User: The target is the UPF0473 protein stu1961: MSHNHDHNHDHEVITLVDEQGNETLFEILLTIDGREEFGKNYVLLVPAGAEEDADGEIEIQAYSFTENEDGTEGDLQPIPEDSDAEWDMIEEVFNSFIDEN

The binder is a nanobody that starts as: EVQLLESGGGEVQPGGSLRLSCAASGFIFSYNIMSWYRQAPGKQREWVSVIYFLGGTNYAESVKGRFTISRDNAKNTLYLQMSSLRAEDTAVYYCAKIDNFDKDTRYVRPEYWGQGTLVTVKP

Predicted structure:
């Protein structure tokens, strides 16, 4: 019988496939419920084992998604670069999340 | 409030090993990306290694295969196991808490640093 870690989604990984068919594992850092303000949810990802730049900076990727009526999650969609309100919200939520005690 | 306290540095012969520790407090350690940096005399601080909160790791090319980053979330402690040490590894080593997400660049970066622990590899 599997233990509780089979039901824990807080630190799960997902595989994304790029346009060339390469698979990359990402760690899910945070999901954000944006249904009231934006009509969608968000997921923030960091590449598992990805190469960092020379300064040790780490790219955070963010996508939106909606839930289907049956409770399954819809496909991940890019967030438009010029969607200032969504990006402002993501920045604020992420920075508040990682500083909580 | 955030505190990062490095220890374990010292003098070692070439080819030797050291284990560095970083005790963390003032934040939820398991929710944070943690890194090691180092600064050699007269040089800019450089990234050494990163560990994500599910255990994924990455390393600067200069230390790959010789250094191992790890974390113990129950003890709020970050580690760096160093082996096959060389003279060029001589530096002050810093533990860093990675945050400060910037929506315009899409990057996070170090915000809080420890005081550092000196590693000297002698001839």
């Amino acid at each position: 019988m599997s233990h509780n870690h089979d039901h824990n989604h807080d630190h799960e990984v997902i595989t994304l496939v790029d346009e060339q068919g390469n698979e990359t594992l990402f760690e899910i850092l945070l999901t954000i419920d944006g249904r009231e303000e934006f009509g969608k949810n968000y997921v923030l990802l960091v590449p598992a084992g990805a190469e960092e730049d020379a300064d040790g900076e780490i790219e955070i990727q963010a996508y939106s998604f909606t839930e289907n009526e049956d409770g399954t999650e819809g496909d991940l969609q890019p967030i438009p670069e010029d969607s200032d309100a969504e990006w402002d919200m993501i920045e604020e939520v992420f920075n508040s999340f990682i500083d909580e005690n | 409030e955030v505190q990062l306290l490095e220890s374990g540095g010292g003098e070692v012969q070439p080819g030797g090993s050291l284990r560095l520790s970083c005790a963390a407090s003032g934040f939820i350690f398991s929710y944070n990306i943690m890194s090691w940096y180092r600064q050699a005399p007269g040089k800019q601080r450089e990234w050494v290694s990163v560990i994500y909160f599910l255990g994924g790791t990455n390393y600067a090319e200069s230390v790959k295969g010789r250094f191992t980053i790890s974390r113990d979330n129950a003890k709020n402690t970050l580690y760096l196991q160093m082996s096959s040490l060389r003279a060029e590894d001589t530096a002050v080593y810093y533990c860093a808490k990675i945050d400060n997400f910037d929506k315009d660049t899409r990057y996070v970066r170090p915000e809080y640093w420890g005081q550092g622990t000196l590693v000297t590899v002698k001839p």

Where does it sit?

Advisor: It covers a site where hydrophobic target residues, including L29, V46, I58, I60 and the helical F94, F97 and I98, lie among many acidic ones. Every structure here, and every gain, loss or tie, is a computational estimate rather than a measurement. Numbering is sequential along each chain, not an antibody scheme. Each mutant is compared with the parent, the best design so far.

User: Is binding stronger or weaker with N58K and F101Q?

Advisor: Weaker, by prediction. In the parent, CDR2's N58 touches target G49 and hydrogen-bonds to the A50 backbone, while CDR3's F101 rests against target I60, E91 and F94. The mutant has no reliable pose, and the effects of the two edits cannot be separated.

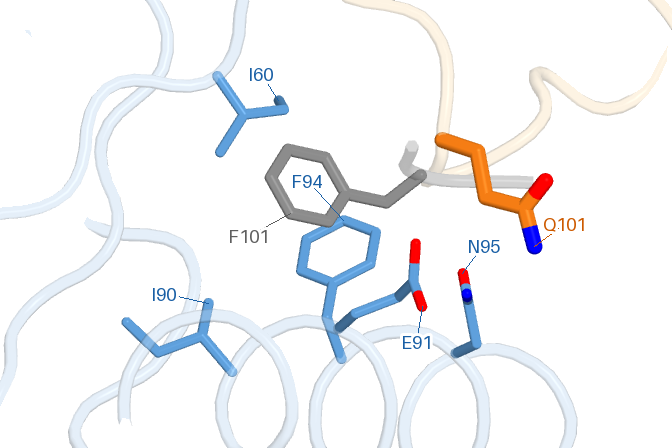
F101Q, overlaid on the parent's pose, with the old side chain gray, the new one orange, and target I60, E91, F94 and N95 blue. Each close-up shows one of several predicted models, with close polar atoms joined by dashes; some don't hold up in repeat predictions, and the text doesn't count them.

User: Do I28T and Y52F enhance binding?

Advisor: No, they reduce predicted binding. The parent's I28, in CDR1, touches target E100, and its Y52, in CDR2, lies against target V46 and I58. The edits remove hydrophobic bulk and a hydroxyl, but the mutant cannot be placed with confidence, so which loss matters is unclear.

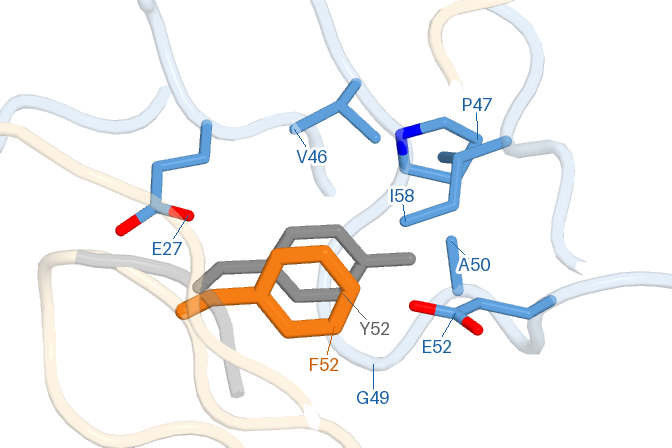
Y52F near target V46, E52 and I58.

User: Characterise the outcome of Y31R.

Advisor: Improved binding is predicted, and this mutant becomes the parent. Tyrosine at this CDR1 position leans on target F97. Arginine keeps that contact and adds a salt bridge to target E100, probably helping because it pairs a long nonpolar stem with a charged tip. Elsewhere, binder S35 gains a hydrogen bond to target E52, and binder W47 meets target E51.

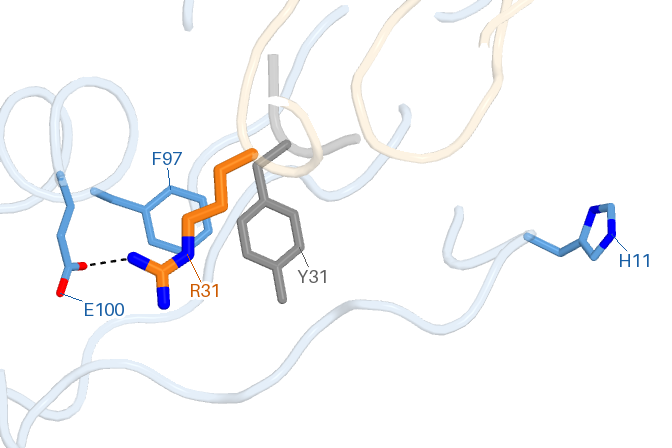
Y31R with target H11, F97 and E100.

User: Stronger or weaker with F101Q alone?

Advisor: Far weaker, in the prediction. Binder F101 lays its ring against target I60, E91 and F94, and its backbone hydrogen-bonds to target N95. With glutamine, no dependable pose emerges. A flexible polar amide is probably a poor replacement for a ring on this largely hydrophobic patch.

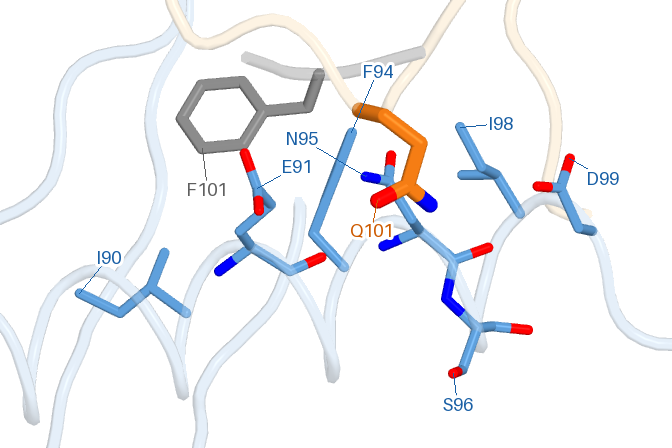
F101Q, overlaid on the parent's pose, near target E91, F94 and N95.

User: Do N32Y and Y107R enhance binding?

Advisor: No, computed binding falls. In CDR1, Y32 keeps asparagine's hydrogen bond to the target I98 backbone but loses its packing there. In CDR3, R107 still lies along target E57, I58 and E59 and adds a salt bridge to D53. Binder I28 also loses contact with target E100. Lost packing may outweigh the new bridge, but neither edit can be blamed alone.

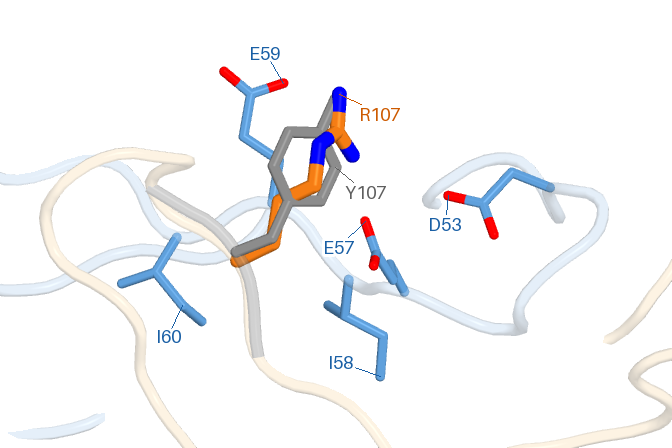
Y107R with target D53, E57, I58 and E59.

User: How would you describe the outcome of R106A?

Advisor: Impaired binding is expected. CDR3's R106 forms a salt bridge with target E81 and rests against W87. Alanine keeps only the backbone-to-backbone hydrogen bond with target I60, which suggests that arginine's charge, reach or both contribute.

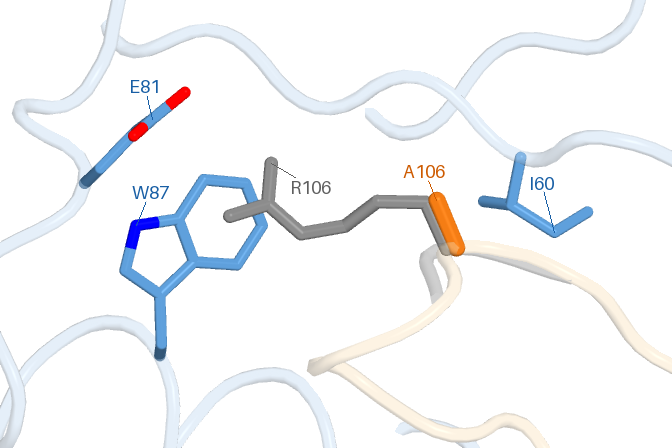
R106A with target I60, E81 and W87.

User: Pick the word for R31I: stronger or weaker?

Advisor: Weaker, as modelled. Binder R31 both touches target F97 and pairs with E100. Isoleucine offers no polar group, a plausible reason for the drop, though the mutant's pose is too uncertain to confirm it.

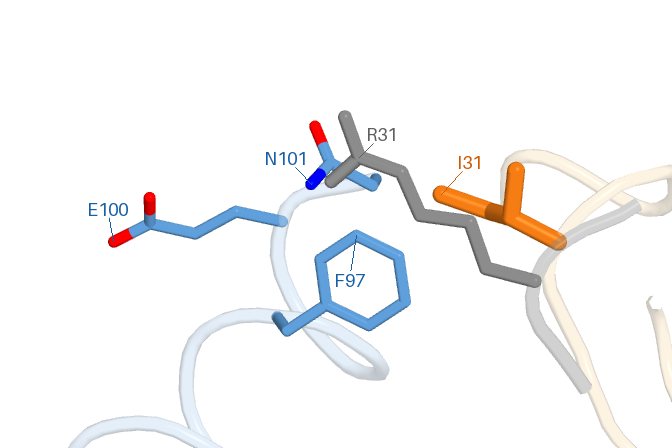
R31I near target F97, E100 and N101.

User: Does combining G26Y and F101Y enhance binding?

Advisor: No, predicted binding is about the same, and the parent stays. CDR1's G26 only grazes target N101, and tyrosine there finds no lasting contact. Binder Y101 retains the packing against target I60 and F94 and the backbone bond to N95, adding a hydrogen bond to the I60 backbone but no longer resting on E91. Another aromatic ring seems tolerated, at least in this pairing.

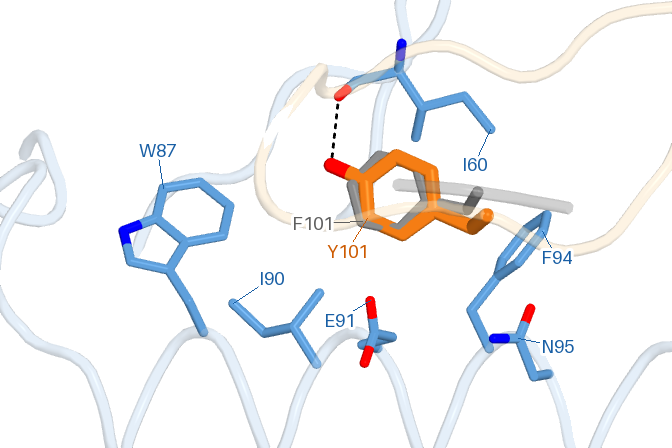
F101Y with target I60, E91, F94 and N95.

User: Characterise the outcome of F101I.

Advisor: Predicted binding is impaired. Isoleucine touches the same target residues, I60, E91 and F94, and keeps the backbone bond to N95, so the local contacts do not explain the result. A branched chain may fill the space less well than a ring. Farther away, binder S35 and Y37 lose their hydrogen bonds to target E52.

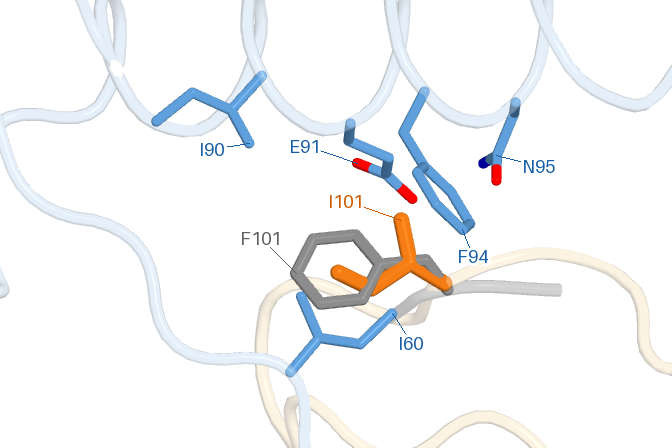
F101I with target I60, E91, F94 and N95.

User: Stronger or weaker with F101N and V108S?

Advisor: Weaker, according to the prediction, and the binder adopts a different pose. The parent's V108, in CDR3, pairs its backbone with target I58 and packs against I58 and I60, beside the patch that binder F101 covers. In the mutant, N101 merely brushes target P78, and S108 holds no stable contact. Making both positions polar probably removes a hydrophobic anchor.

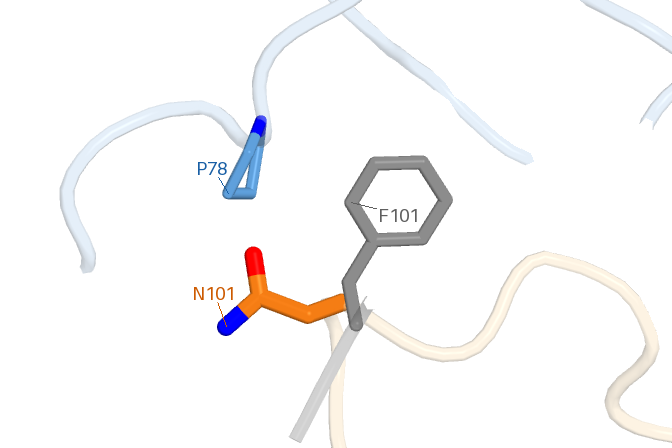
F101N near target P78, with the parent overlaid on the mutant's pose.

User: Does D99R enhance binding?

Advisor: No, it is predicted to reduce binding. Binder D99, in CDR3, sits near the target's own D99, so reversing its charge might seem attractive. Yet arginine forms no salt bridge and only skims target I98, while binder S35 and Y37 lose their bonds to target E52. Removing a repulsion does not guarantee a favorable pairing.

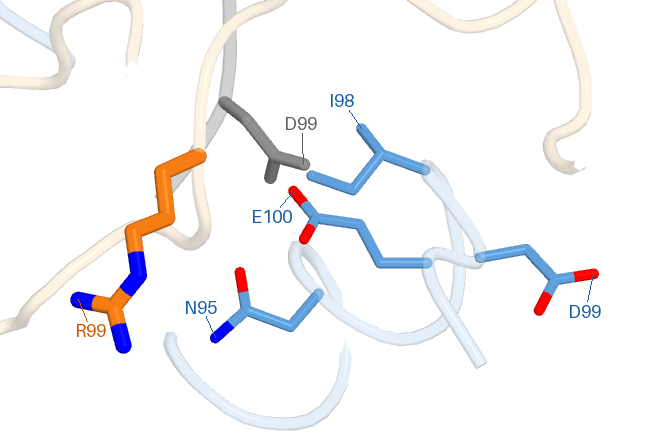
D99R near target N95, I98, D99 and E100.

User: What is the binding outcome of F53Y?

Advisor: Impaired, by computation. CDR2's F53 nestles against target L29 and F97. Tyrosine keeps both contacts and hydrogen-bonds to the target L29 backbone, but binder S35 and Y37 let go of target E52. The new bond may not repay those losses and the cost of stripping water from a hydroxyl.

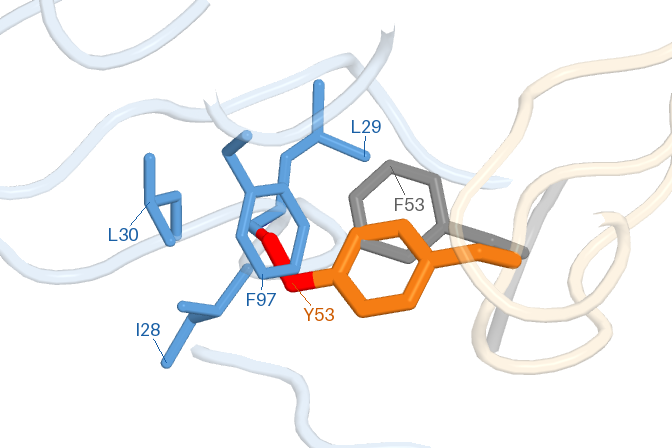
F53Y with target I28, L29, L30 and F97.

User: Is binding stronger or weaker with R31N and Y107K?

Advisor: Stronger, by prediction, and both edits pass into the new parent. Binder N31 gives up the salt bridge to target E100, but still touches F97 and now hydrogen-bonds to its backbone. Binder K107 stays against target E57 and I58 and adds salt bridges to D53 and E57. Lysine plausibly suits that acidic loop, although the credit belongs to the pair.

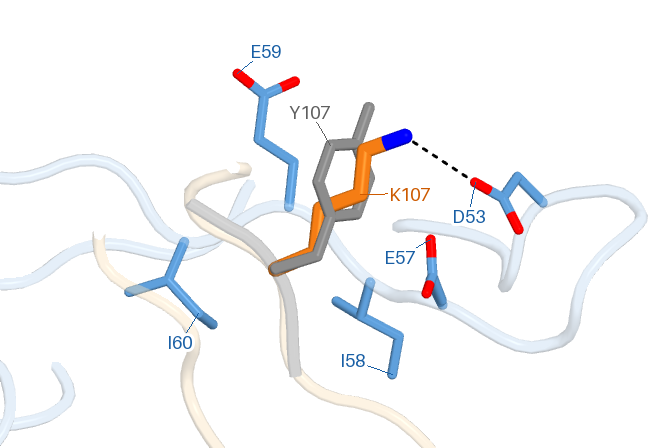
Y107K with target D53, E57, I58 and E59.

User: Does F101T enhance binding?

Advisor: No, modelled binding weakens. Threonine makes no persistent target contact where phenylalanine covers target I60, E91 and F94. Nearby, binder K103 stops packing against target W87 and D88. A small polar residue seems unable to keep this stretch of CDR3 seated.

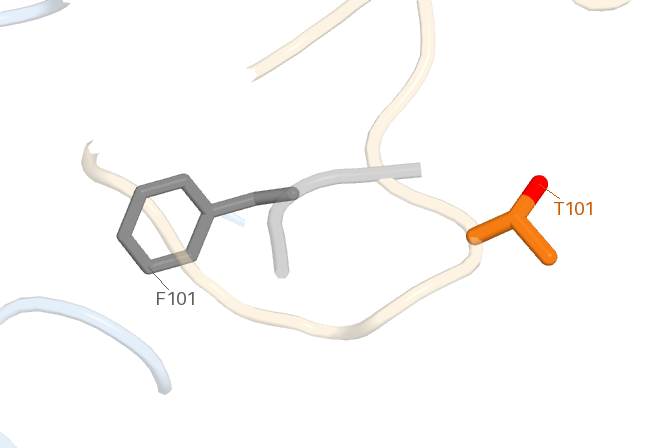
F101T, with the parent overlaid on the mutant's pose and no target residue close enough to draw.

User: Characterise the outcome of N31Y.

Advisor: Impaired binding is predicted. Restoring the starting tyrosine preserves packing against target F97 but loses the hydrogen bond to its backbone. Asparagine and arginine each outdo tyrosine in single-edit comparisons, suggesting that this position rewards a polar interaction on top of packing.

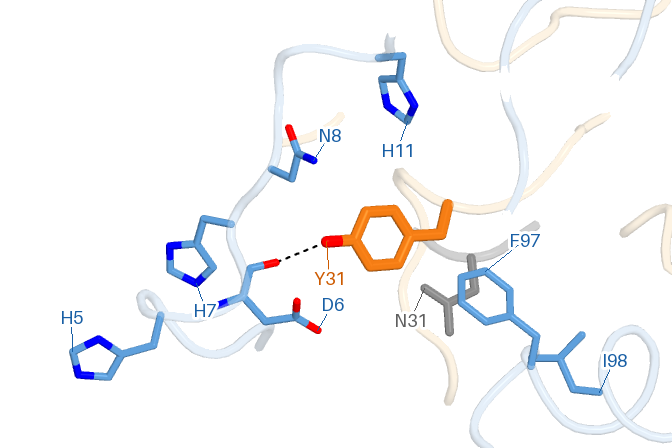
N31Y near target H11, F97 and I98.

User: Stronger or weaker with I98Y?

Advisor: Stronger, as computed, so this mutant becomes the parent. The binder's I98, in CDR3, scarcely reaches target I58 and I98. Tyrosine settles against target I58 and hydrogen-bonds to the target G56 backbone, probably because it is long enough to span the gap. CDR1 also gains contacts: binder I28 pairs its backbone with target E100 and touches target N101, while binder N31 hydrogen-bonds to target E100.

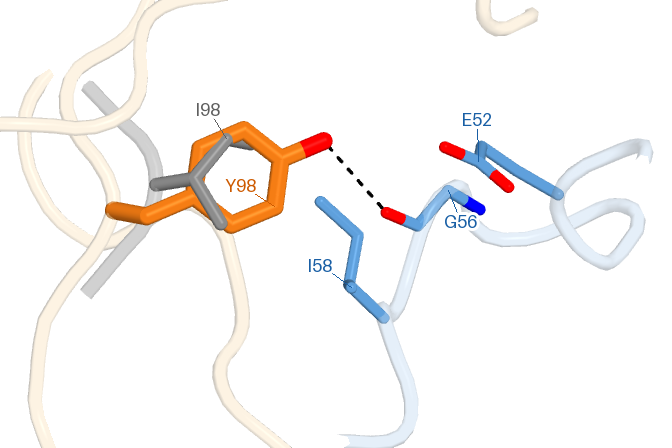
I98Y with target E52, G56 and I58.

User: Does V108Y enhance binding?

Advisor: No, it greatly reduces predicted binding. Tyrosine keeps valine's backbone bond to target I58 and its contacts with I60 and F94, even adding target I98. However, binder I28 loses its backbone bond to target E100, binder K97 its bond to target I98, and binder K107 its salt bridge to target E57. The larger ring may wedge the surrounding interface apart.

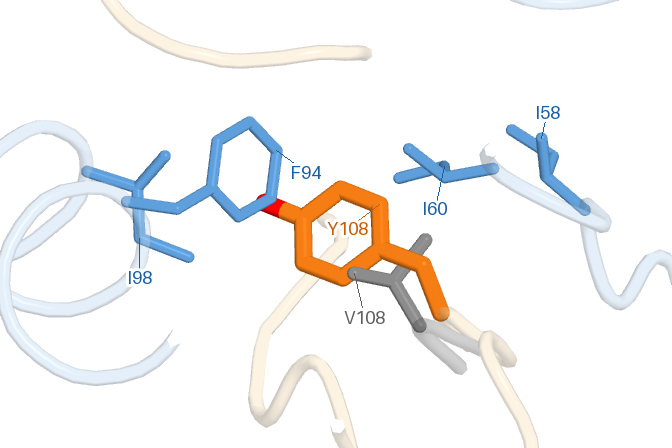
V108Y with target I58, I60, F94 and I98.

User: Describe the outcome of N32L with K107F.

Advisor: Binding is expected to be impaired. Binder N32 packs against target I98 and hydrogen-bonds to its backbone, whereas leucine hardly reaches it. Binder F107 still lies along target E57, I58 and E59 but cannot form lysine's salt bridges to D53 and E57. Both edits remove polar interactions, and either could account for the decline.

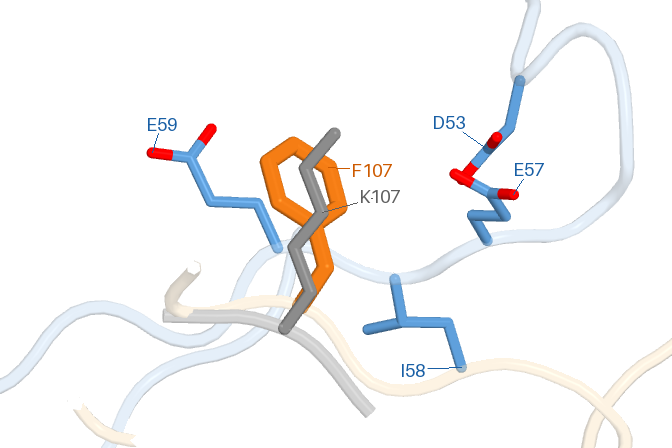
K107F with target D53, E57, I58 and E59.

User: Pick the word for Y52R with N100W: stronger or weaker?

Advisor: Far weaker, in the prediction. Binder Y52 covers target L29, V46 and I58. Arginine keeps only V46 of these, though it gains a salt bridge to target E52. In CDR3, W100 rests on target N95, which asparagine only grazes, and CDR1 loses hydrogen bonds to target E100. Lost hydrophobic cover or tryptophan's bulk could be responsible, since neither edit is isolated.

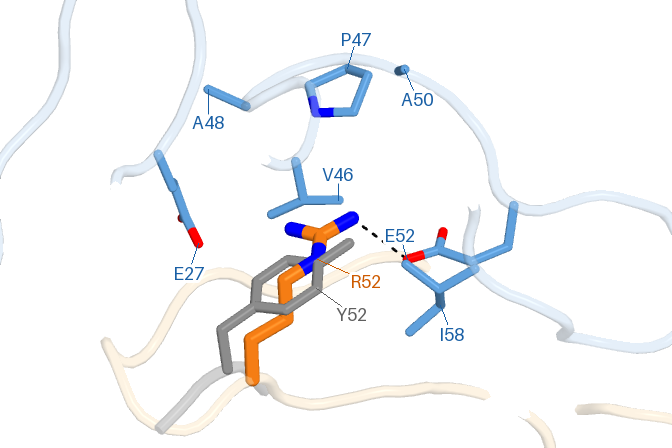
Y52R near target V46, E52 and I58.

User: Which design ranks best overall?

Advisor: The one carrying Y31N, I98Y and Y107K relative to the start. It is predicted to bind far better than the starting design, with a confidently modelled interface.

Its sequence is: EVQLLESGGGEVQPGGSLRLSCAASGFIFSNNIMSWYRQAPGKQREWVSVIYFLGGTNYAESVKGRFTISRDNAKNTLYLQMSSLRAEDTAVYYCAKYDNFDKDTRKVRPEYWGQGTLVTVKP

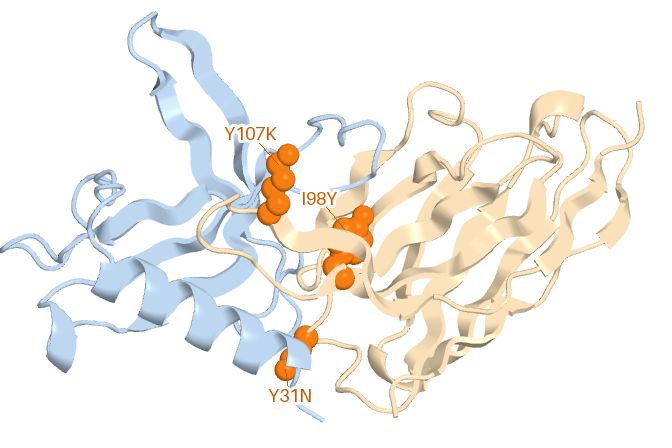
The whole final complex, with the target pale blue, the binder pale orange, and side chains that differ from the start as orange spheres.

User: What does this target want from a binder?

Advisor: The predictions favor a closely fitted hydrophobic center. At binder position 101 that means an aromatic ring over target I60 and F94, with phenylalanine retained and tyrosine apparently tolerated. At binder 108 it means a compact side chain such as valine. Binder Y52 and F53 cover the patch around target L29, while the backbones of binder R106 and V108 pair with target I60 and I58.

Around that center, they favor polar groups that reach a partner: binder N31 and N32 to the backbones of target F97 and I98, binder Y98 to the backbone of target G56, and binder R106 to target E81. Binder K107 appears to suit target D53 and E57, though the evidence at binder positions 32, 52 and 107 comes only from paired edits.

They disfavor nonaromatic residues at binder 101, a bulky ring at 108, truncation at 106, tyrosine or isoleucine at 31, a hydroxyl on the ring at 53, and arginine at 99. Even on this acidic target, an added positive charge or hydrogen bond is expected to help only where it finds a partner and leaves the neighboring contacts intact.